The target is a bacterial WLM domain-containing protein.

Target sequence: MDRREALTLIAELERDAARIARVFGLRYRVIEPERPQVRRRLGVCYRDGTIRIRLFHATTRKALKYSSLVDTLCHELAHLRHFNHGRRFQAFYRTLLEHARLEGIYRPGADAPPRAEPMRPRAPELAPRTPARTSAAVAAARPAPQQLALF

Starting binder sequence: QYDFDDDGDNENPTPEQAAYLRHYRNMMIEQGLFESADERLKEADRFRREGYISGSFSAAFYRAIEDYKKQQ

Co-folded model of the target and the binder:
């Protein structure tokens, strides 16, 4: 696992999560890489708004396609509103993913990392523009239940 | 998680529920987590044999995993 690559991917996910969350009034605390030893889930959303997303393939250790990361992100963002995998969760997850698609954030079939590939966003701005994600993440008073385990 | 209006019996999933479960299975496979999904399938099968309700989530997920195994 390349630590620098993980930081780049997380920065991109935070930017995209903030765009999505703002439209839907969602609040989360932080987006972090999933720990490599956790192999039973794609991601998780805790009740305190901490979100973890698997960034690398469990066996090859290569970075997953960015569209797959966005897919998981939308799945975990939907848990900020619905704490199970029922019909309302599934509908909201689809709504988030379709919004991301229309915004050019979710581009299945195009390899990541950038959706806005043209802007050289990988040049990390030395003044990171991530303060909004910390403020956007403060929402959960209680940890969310294990959402993936409900199915 | 008290959204019970969507947690009905999944032994007869709607097309949307089935598509969601199949997509989730495909993502687990894509990310290298297939053994995890296979272990969940074995656990659901054990619960079914022992008379516990494994739920229609397990049945639909079970079919999706079995379909994937047949393709290998």
């Amino acid at each position: 696992m390349d630590r620098r690559e993980a930081l780049t991917l997380i920065a991109e996910l935070e930017r995209d999560a903030a765009r999505i969350a703002r439209v839907f009034g969602l609040r989360y605390r932080v987006i972090e890489p999933e720990r490599p030893q956790v192999r039973r889930r794609l991601g998780v959303c805790y009740r305190d708004g901490t979100i973890r997303i698997r960034l690398f393939h469990a066996t090859t250790r290569k970075a997953l396609k960015y569209s797959s990361l966005v897919d998981t992100l939308c799945h975990e963002l939907a848990h900020l509103r619905h704490f199970n995998h029922g019909r309302r969760f599934q509908a909201f997850y689809r709504t988030l993913l379709e919004h991301a698609r229309l915004e050019g954030i979710y581009r299945p079939g195009a390899d990541a990392p950038p959706r806005a590939e043209p802007m050289r966003p990988r040049a990390p701005e030395l003044a990171p523009r991530t303060p909004a994600r910390t403020s956007a993440a403060v929402a959960a008073a209680r940890p969310a239940p294990q959402q993936l385990a409900l199915f | 998680q008290y959204d019970f209006d969507d947690d009905g019996d999944n032994e007869n999933p709607t097309p949307e529920q089935a598509a969601y479960l199949r997509h989730y299975r495909n993502m687990m496979i894509e990310q290298g987590l297939f053994e995890s999904a296979d272990e969940r399938l074995k656990e659901a099968d054990r619960f079914r044999r022992e008379g516990y309700i494994s739920g229609s989530f397990s049945a639909a997920f079970y079919r999706a995993i079995e379909d994937y195994k047949k393709q290998q």

All structures and binding changes are predictions of a computational model, not measurements.

## Variant 1

Gly32Ser/Leu33Lys makes the starting design less likely to bind, by the model. In the loop after binder helix 1, Gly32 originally makes a backbone hydrogen bond to target His57, and Leu33 rests against target Arg39 and Arg54. The variant cannot be placed reliably. Lysine may be repelled by the arginines, or serine may restrict the turn, but the two mutations are not separated.

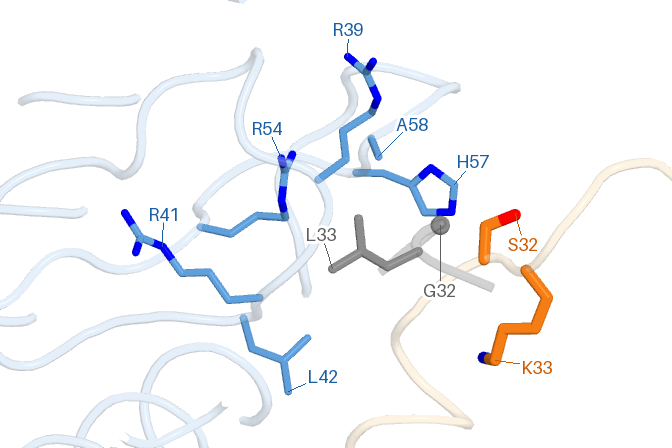
Gly32Ser/Leu33Lys laid onto the earlier pose, with old side chains gray, new ones orange and target residues, including Arg39, Arg54 and His57, blue. Here and below, any dashes link polar atoms that lie close in one sampled model; only those that persist from model to model count as bonds in the text.

## Variant 2

With Glu30Phe/Leu33Arg, predicted binding is less likely than for the start. Glu30 in binder helix 1 normally forms a salt bridge with target Lys65 and a hydrogen bond with target Ser68. Phenylalanine's side chain can make neither, and Arg33 would bring positive charge to the target's arginines. Either could explain why no dependable complex emerges.

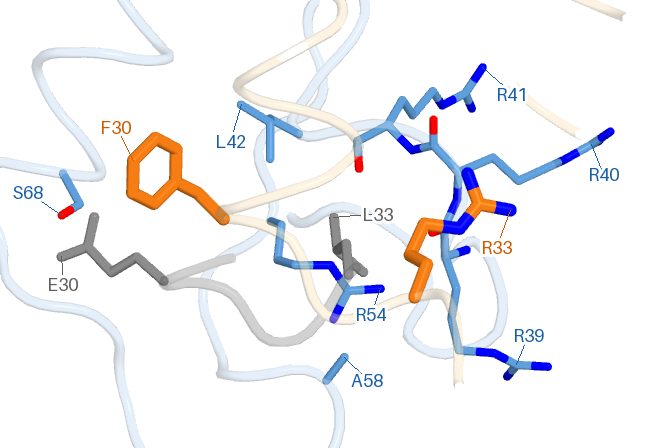
Glu30Phe/Leu33Arg on the earlier pose, near target Arg39, Arg54 and Ser68.

## Variant 3

Arg40Met is more likely to bind, by the model, and becomes the best design so far. In binder helix 2, the arginine only grazes target Phe151, and methionine has no lasting contact. The binder shifts, however: its Leu33 gains a backbone hydrogen bond to target Arg40 and packing against target Arg41 and Leu42. Binder Asp6 loses its salt bridge to target Arg87, and binder Ser36 its hydrogen bond to target Arg39. Removing a positive charge may ease the approach to this arginine-rich loop.

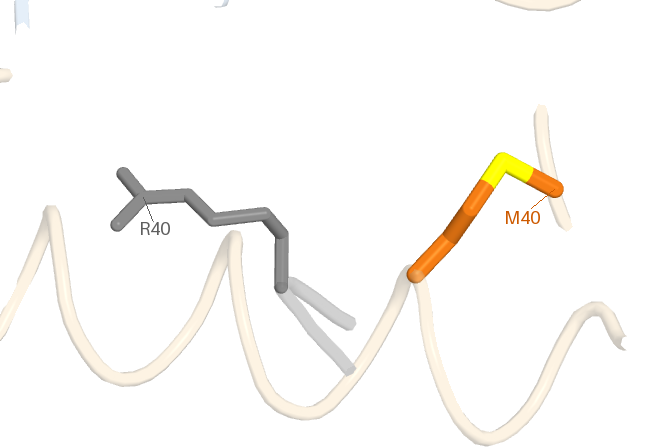
Arg40Met, with the old binder laid onto the new pose and no target residue near enough to draw.

## Variant 4

Adding Phe57Met makes binding far more likely in the model, so Arg40Met/Phe57Met is now the best design so far. Phe57 in binder helix 3 lies against target His85 and Phe151, whereas methionine keeps only His85. Binder Met28 also leaves target Leu42. A flexible side chain may fit better here than a rigid ring, but the contacts do not explain so large a gain.

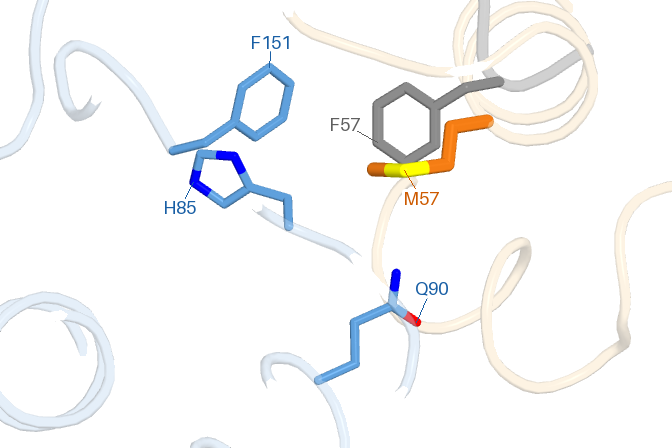
Phe57Met beside target His85, Gln90 and Phe151.

## Variant 5

The model rates Glu16His far less likely to bind than the best design so far. Glu16 in binder helix 1 only brushes target Gln90 and Arg94, yet the variant has no reliable placement. Losing a longer-range attraction to Arg94 is one possible cause.

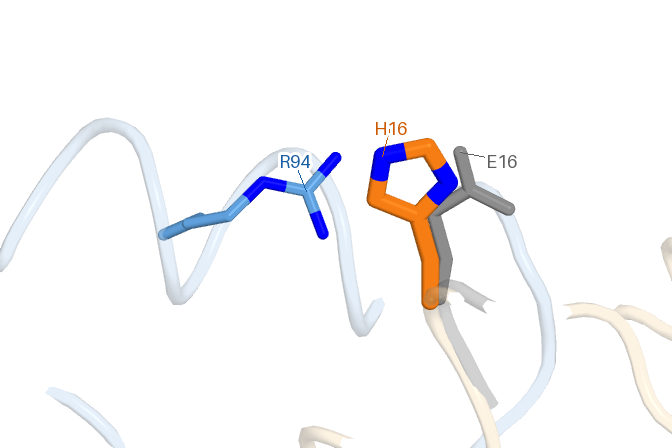
Glu16His superimposed on the earlier pose, near target Arg94.

## Variant 6

Tyr20Glu sharply lowers the predicted likelihood of binding. From binder helix 1, Tyr20 hydrogen-bonds to target His75 and nestles among target His75, Phe89, Gln90 and Tyr93. Glutamate would put a charge into this largely aromatic site without filling it, which probably explains why the model finds no convincing complex.

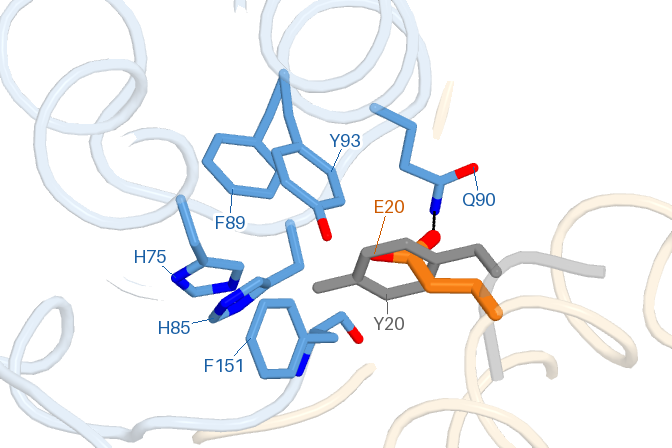
Tyr20Glu among target His75, Phe89, Gln90 and Tyr93.

## Variant 7

Gln1Met/Leu33Ala is less likely to bind, by the model. Neither residue at the binder's N-terminus holds a contact. Binder Leu33 lies against target Arg40, Arg41, Leu42 and Arg54, while alanine offers only a backbone hydrogen bond to Arg40. The binder shifts, gaining contacts with target Arg39 but losing others, including the hydrogen bond from its His23 to target Tyr93. Lost leucine packing is a plausible cause, though it is not tested alone.

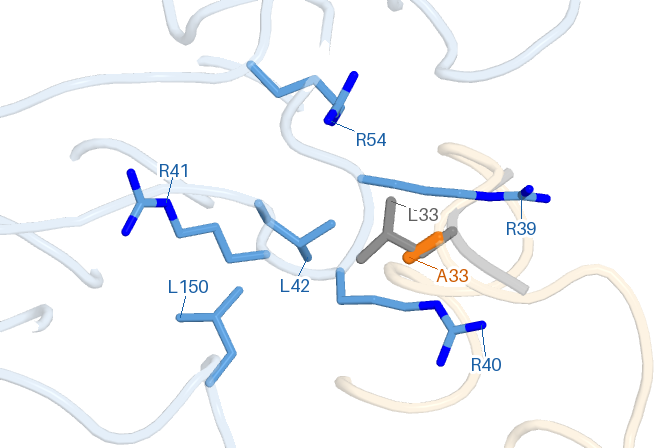
Leu33Ala beside target Arg39, Arg40, Arg41, Leu42 and Arg54.

## Variant 8

Modelled binding becomes far less likely with Glu30Tyr. No trustworthy arrangement is found once binder Glu30, the partner of target Lys65 and Ser68, is replaced. As this mutation stands alone, it supports what Glu30Phe could only suggest: the site seems to prefer a carboxylate to a bulky ring, even one bearing a hydroxyl.

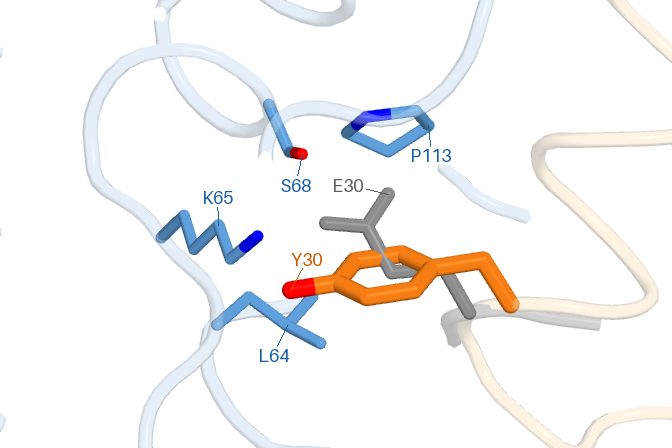
Glu30Tyr near target Leu64, Lys65 and Ser68.

## Variant 9

Tyr52Asn leaves the design less likely to bind, according to the model. This binder loop position skims target His85 as tyrosine and target Pro145 as asparagine. Elsewhere, binder Glu39 loses its salt bridge to target Arg40, while binder Asp3 gains one to target Arg88 and binder Phe61 meets target Leu150. These mixed changes give no clear explanation.

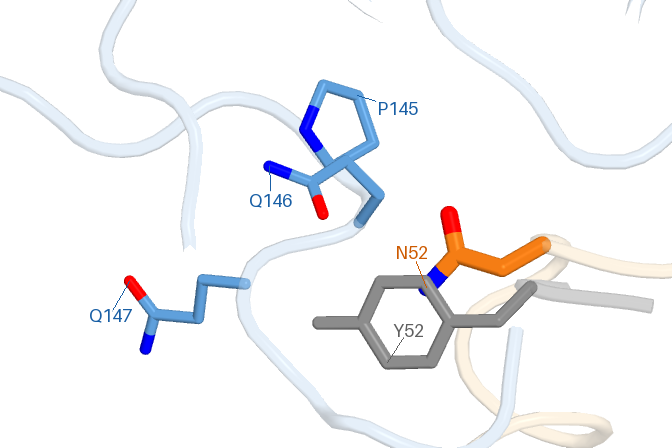
Tyr52Asn near target Pro145, Gln146 and Gln147.

## Variant 10

For Gln17Ile/Leu33Tyr, the model finds binding far less likely. Gln17 in binder helix 1 has only a glancing contact with target Gln90, whereas binder Leu33 fits against target Arg40, Arg41, Leu42 and Arg54. Tyrosine may be too large for that space, but the variant's placement is uncertain and either mutation could contribute.

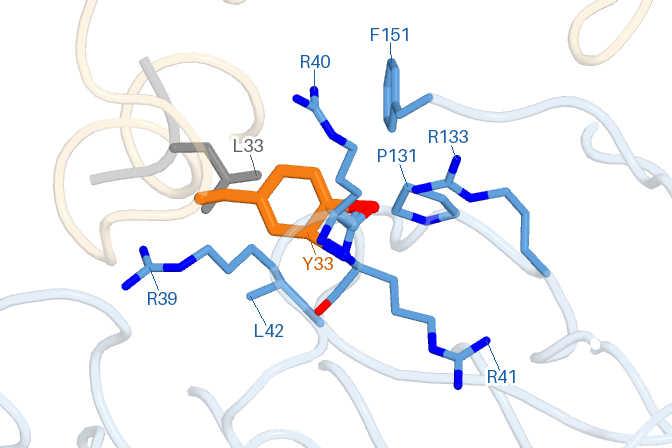
Leu33Tyr beside target Arg39, Arg40, Arg41 and Leu42.

## Variant 11

Tyr20Trp is predicted to be less likely to bind than the best design so far. Tryptophan keeps the tyrosine's packing partners and adds target His85, but loses the hydrogen bond to target His75. Binder Ile53 also parts from target Phe151. The penalty is milder than with glutamate, suggesting that an aromatic ring meets part of the site's needs and that tyrosine's size and hydroxyl suit it better.

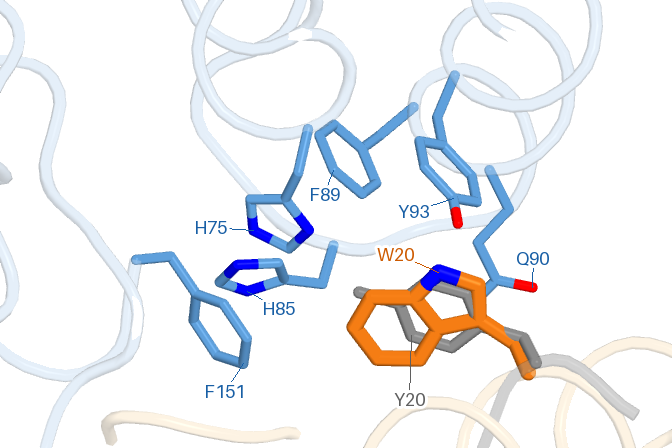
Tyr20Trp among target His75, His85, Phe89, Gln90 and Tyr93.

## Variant 12

Asp3Glu leaves the modelled likelihood of binding about the same and is not carried forward. In the binder's N-terminal loop, aspartate has no persistent contact at this stage, while glutamate makes a backbone hydrogen bond to target Asn84. With the charge preserved, the extra length appears to matter little.

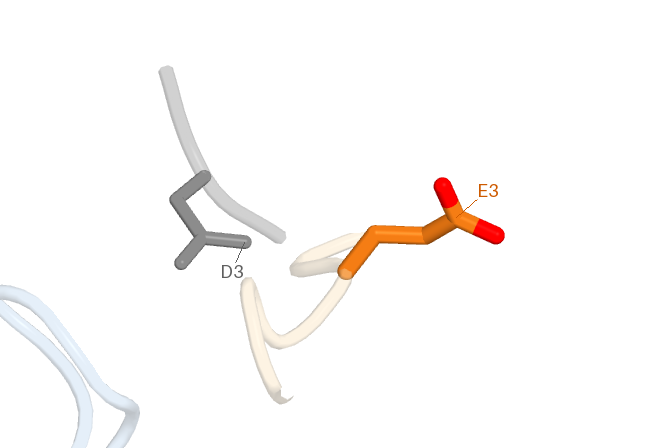
Asp3Glu, with the old binder laid onto the new pose and no target residue close enough to show.

## Variant 13

Asp3Gln/Glu43Arg is far less likely to bind, by the model. Binder Asp3 has no stable partner, but Glu43 in binder helix 2 forms a salt bridge with target Arg40. The variant cannot be positioned with confidence. Charge reversal may turn that attraction into repulsion, although both mutations remove negative charge and their effects are not separated.

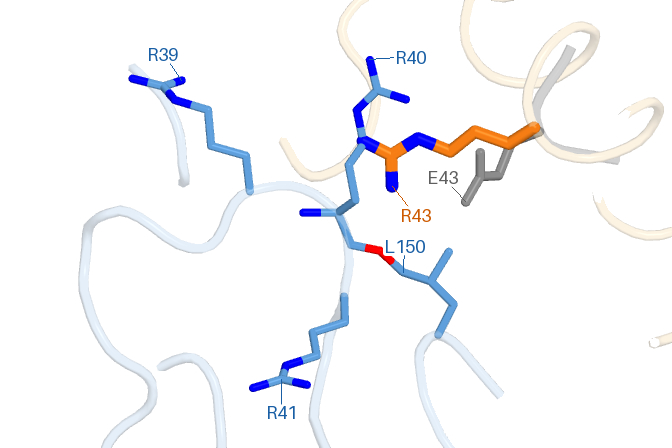
Glu43Arg on the earlier pose, near target Arg39, Arg40, Arg41 and Leu150.

## Variant 14

The predicted chance of binding falls steeply with Tyr24Trp/Phe34His. Tyr24 in binder helix 1 contacts target Leu42, Leu150 and Phe151 and hydrogen-bonds to the Phe151 backbone. Tryptophan loses that bond and Leu150, reaching target Thr72 and His75 instead. In the binder loop, His34 gives up the phenylalanine's packing against target Arg40. The salt bridge from binder Glu30 to target Lys65 also disappears, so the pair may disturb the interface beyond its own positions.

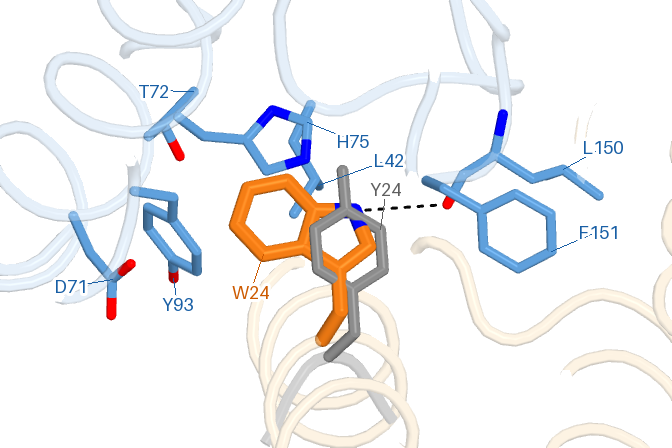
Tyr24Trp near target Leu42, Thr72, His75, Leu150 and Phe151.

## Variant 15

Gln31Leu/Arg46Met makes binding much less likely in the model. Gln31, at the end of binder helix 1, sits against target Leu42, Arg54 and Leu64 and shares a backbone hydrogen bond with target Ala58. Arg46 in binder helix 2 scarcely reaches target Leu150. Branched, nonpolar leucine may fit the glutamine's site poorly, but with two mutations and no reliable complex, this is tentative.

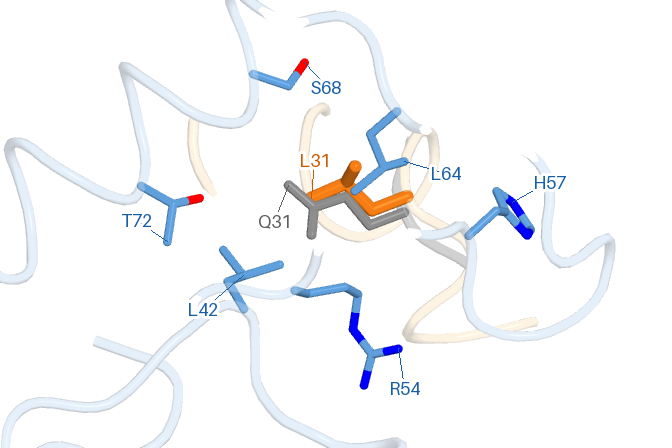
Gln31Leu on the earlier pose, among target Leu42, Arg54, His57 and Leu64.

## Variant 16

By the model, Ile53Glu is less likely to bind. Isoleucine in this binder loop leans on target Phe151, whereas glutamate keeps no regular contact. A carboxylate is presumably a poor partner for the nonpolar ring.

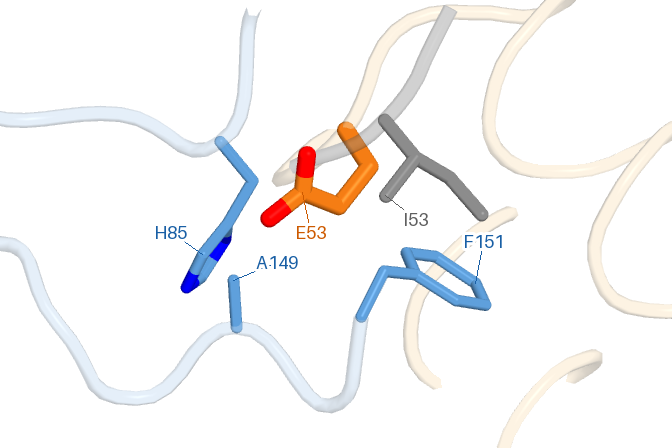
Ile53Glu near target His85, Ala149 and Phe151.

## Variant 17

Leu21Ala/Tyr24Gln is more likely to bind than the best design so far, by the model, and both mutations are kept. Both binder helix 1 positions give up contact with target Phe151, and Gln24 only lightly meets target Leu42 and Tyr93. Phe151 instead packs with binder Met28 and Glu43, and its backbone hydrogen-bonds to binder Tyr20. Binder Ile53 and Met57 lose their contacts with target Phe151 and His85, respectively. The smaller side chains may together let the target's C-terminus settle more favorably.

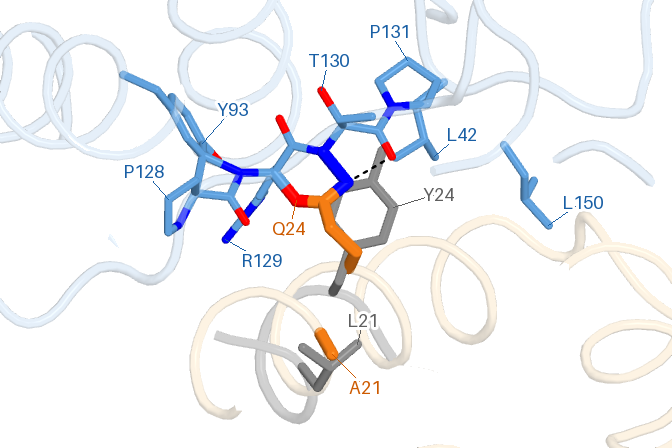
Leu21Ala/Tyr24Gln near target Leu42, Tyr93 and Leu150.

## Final design and target preferences

The best design overall carries Leu21Ala/Tyr24Gln/Arg40Met/Phe57Met. It has a confidently predicted interface and is far more likely to bind than the start, by the model.

Final binder sequence: QYDFDDDGDNENPTPEQAAYARHQRNMMIEQGLFESADEMLKEADRFRREGYISGSMSAAFYRAIEDYKKQQ

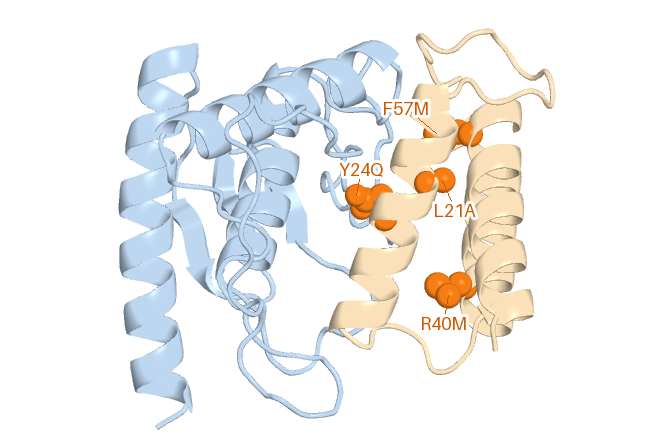
The final complex, with the target pale blue, the binder pale orange and side chains that differ from the start as orange spheres.

The predictions favor an interface built on binder helix 1 and the following loop. Position 20 does best with tyrosine, for the aromatic site around target His75, and position 30 with glutamate, for target Lys65 and Ser68. Binder Gln31, Gly32, Leu33 and Phe34 supply backbone hydrogen bonds and close packing against the target loops around Arg40 and His57, although the evidence for keeping them comes only from paired mutations.

Around this core, the predictions favor acidic binder residues near target arginines: Asp5 and Asp7 by Arg88 and Arg87, Glu16 by Arg94, and Glu39 by Arg40. Target Phe151 takes a mostly nonpolar surround that includes binder Met28, Ala44, Phe47 and Phe61. The model also prefers methionine at binder positions 40 and 57, and the smaller pair Ala21 and Gln24. It disfavors rings at binder position 30, glutamate at 20 or 53, tryptophan at 20, asparagine at 52, and variants that replace Leu33 or add positive charge facing the target's arginine-rich loop.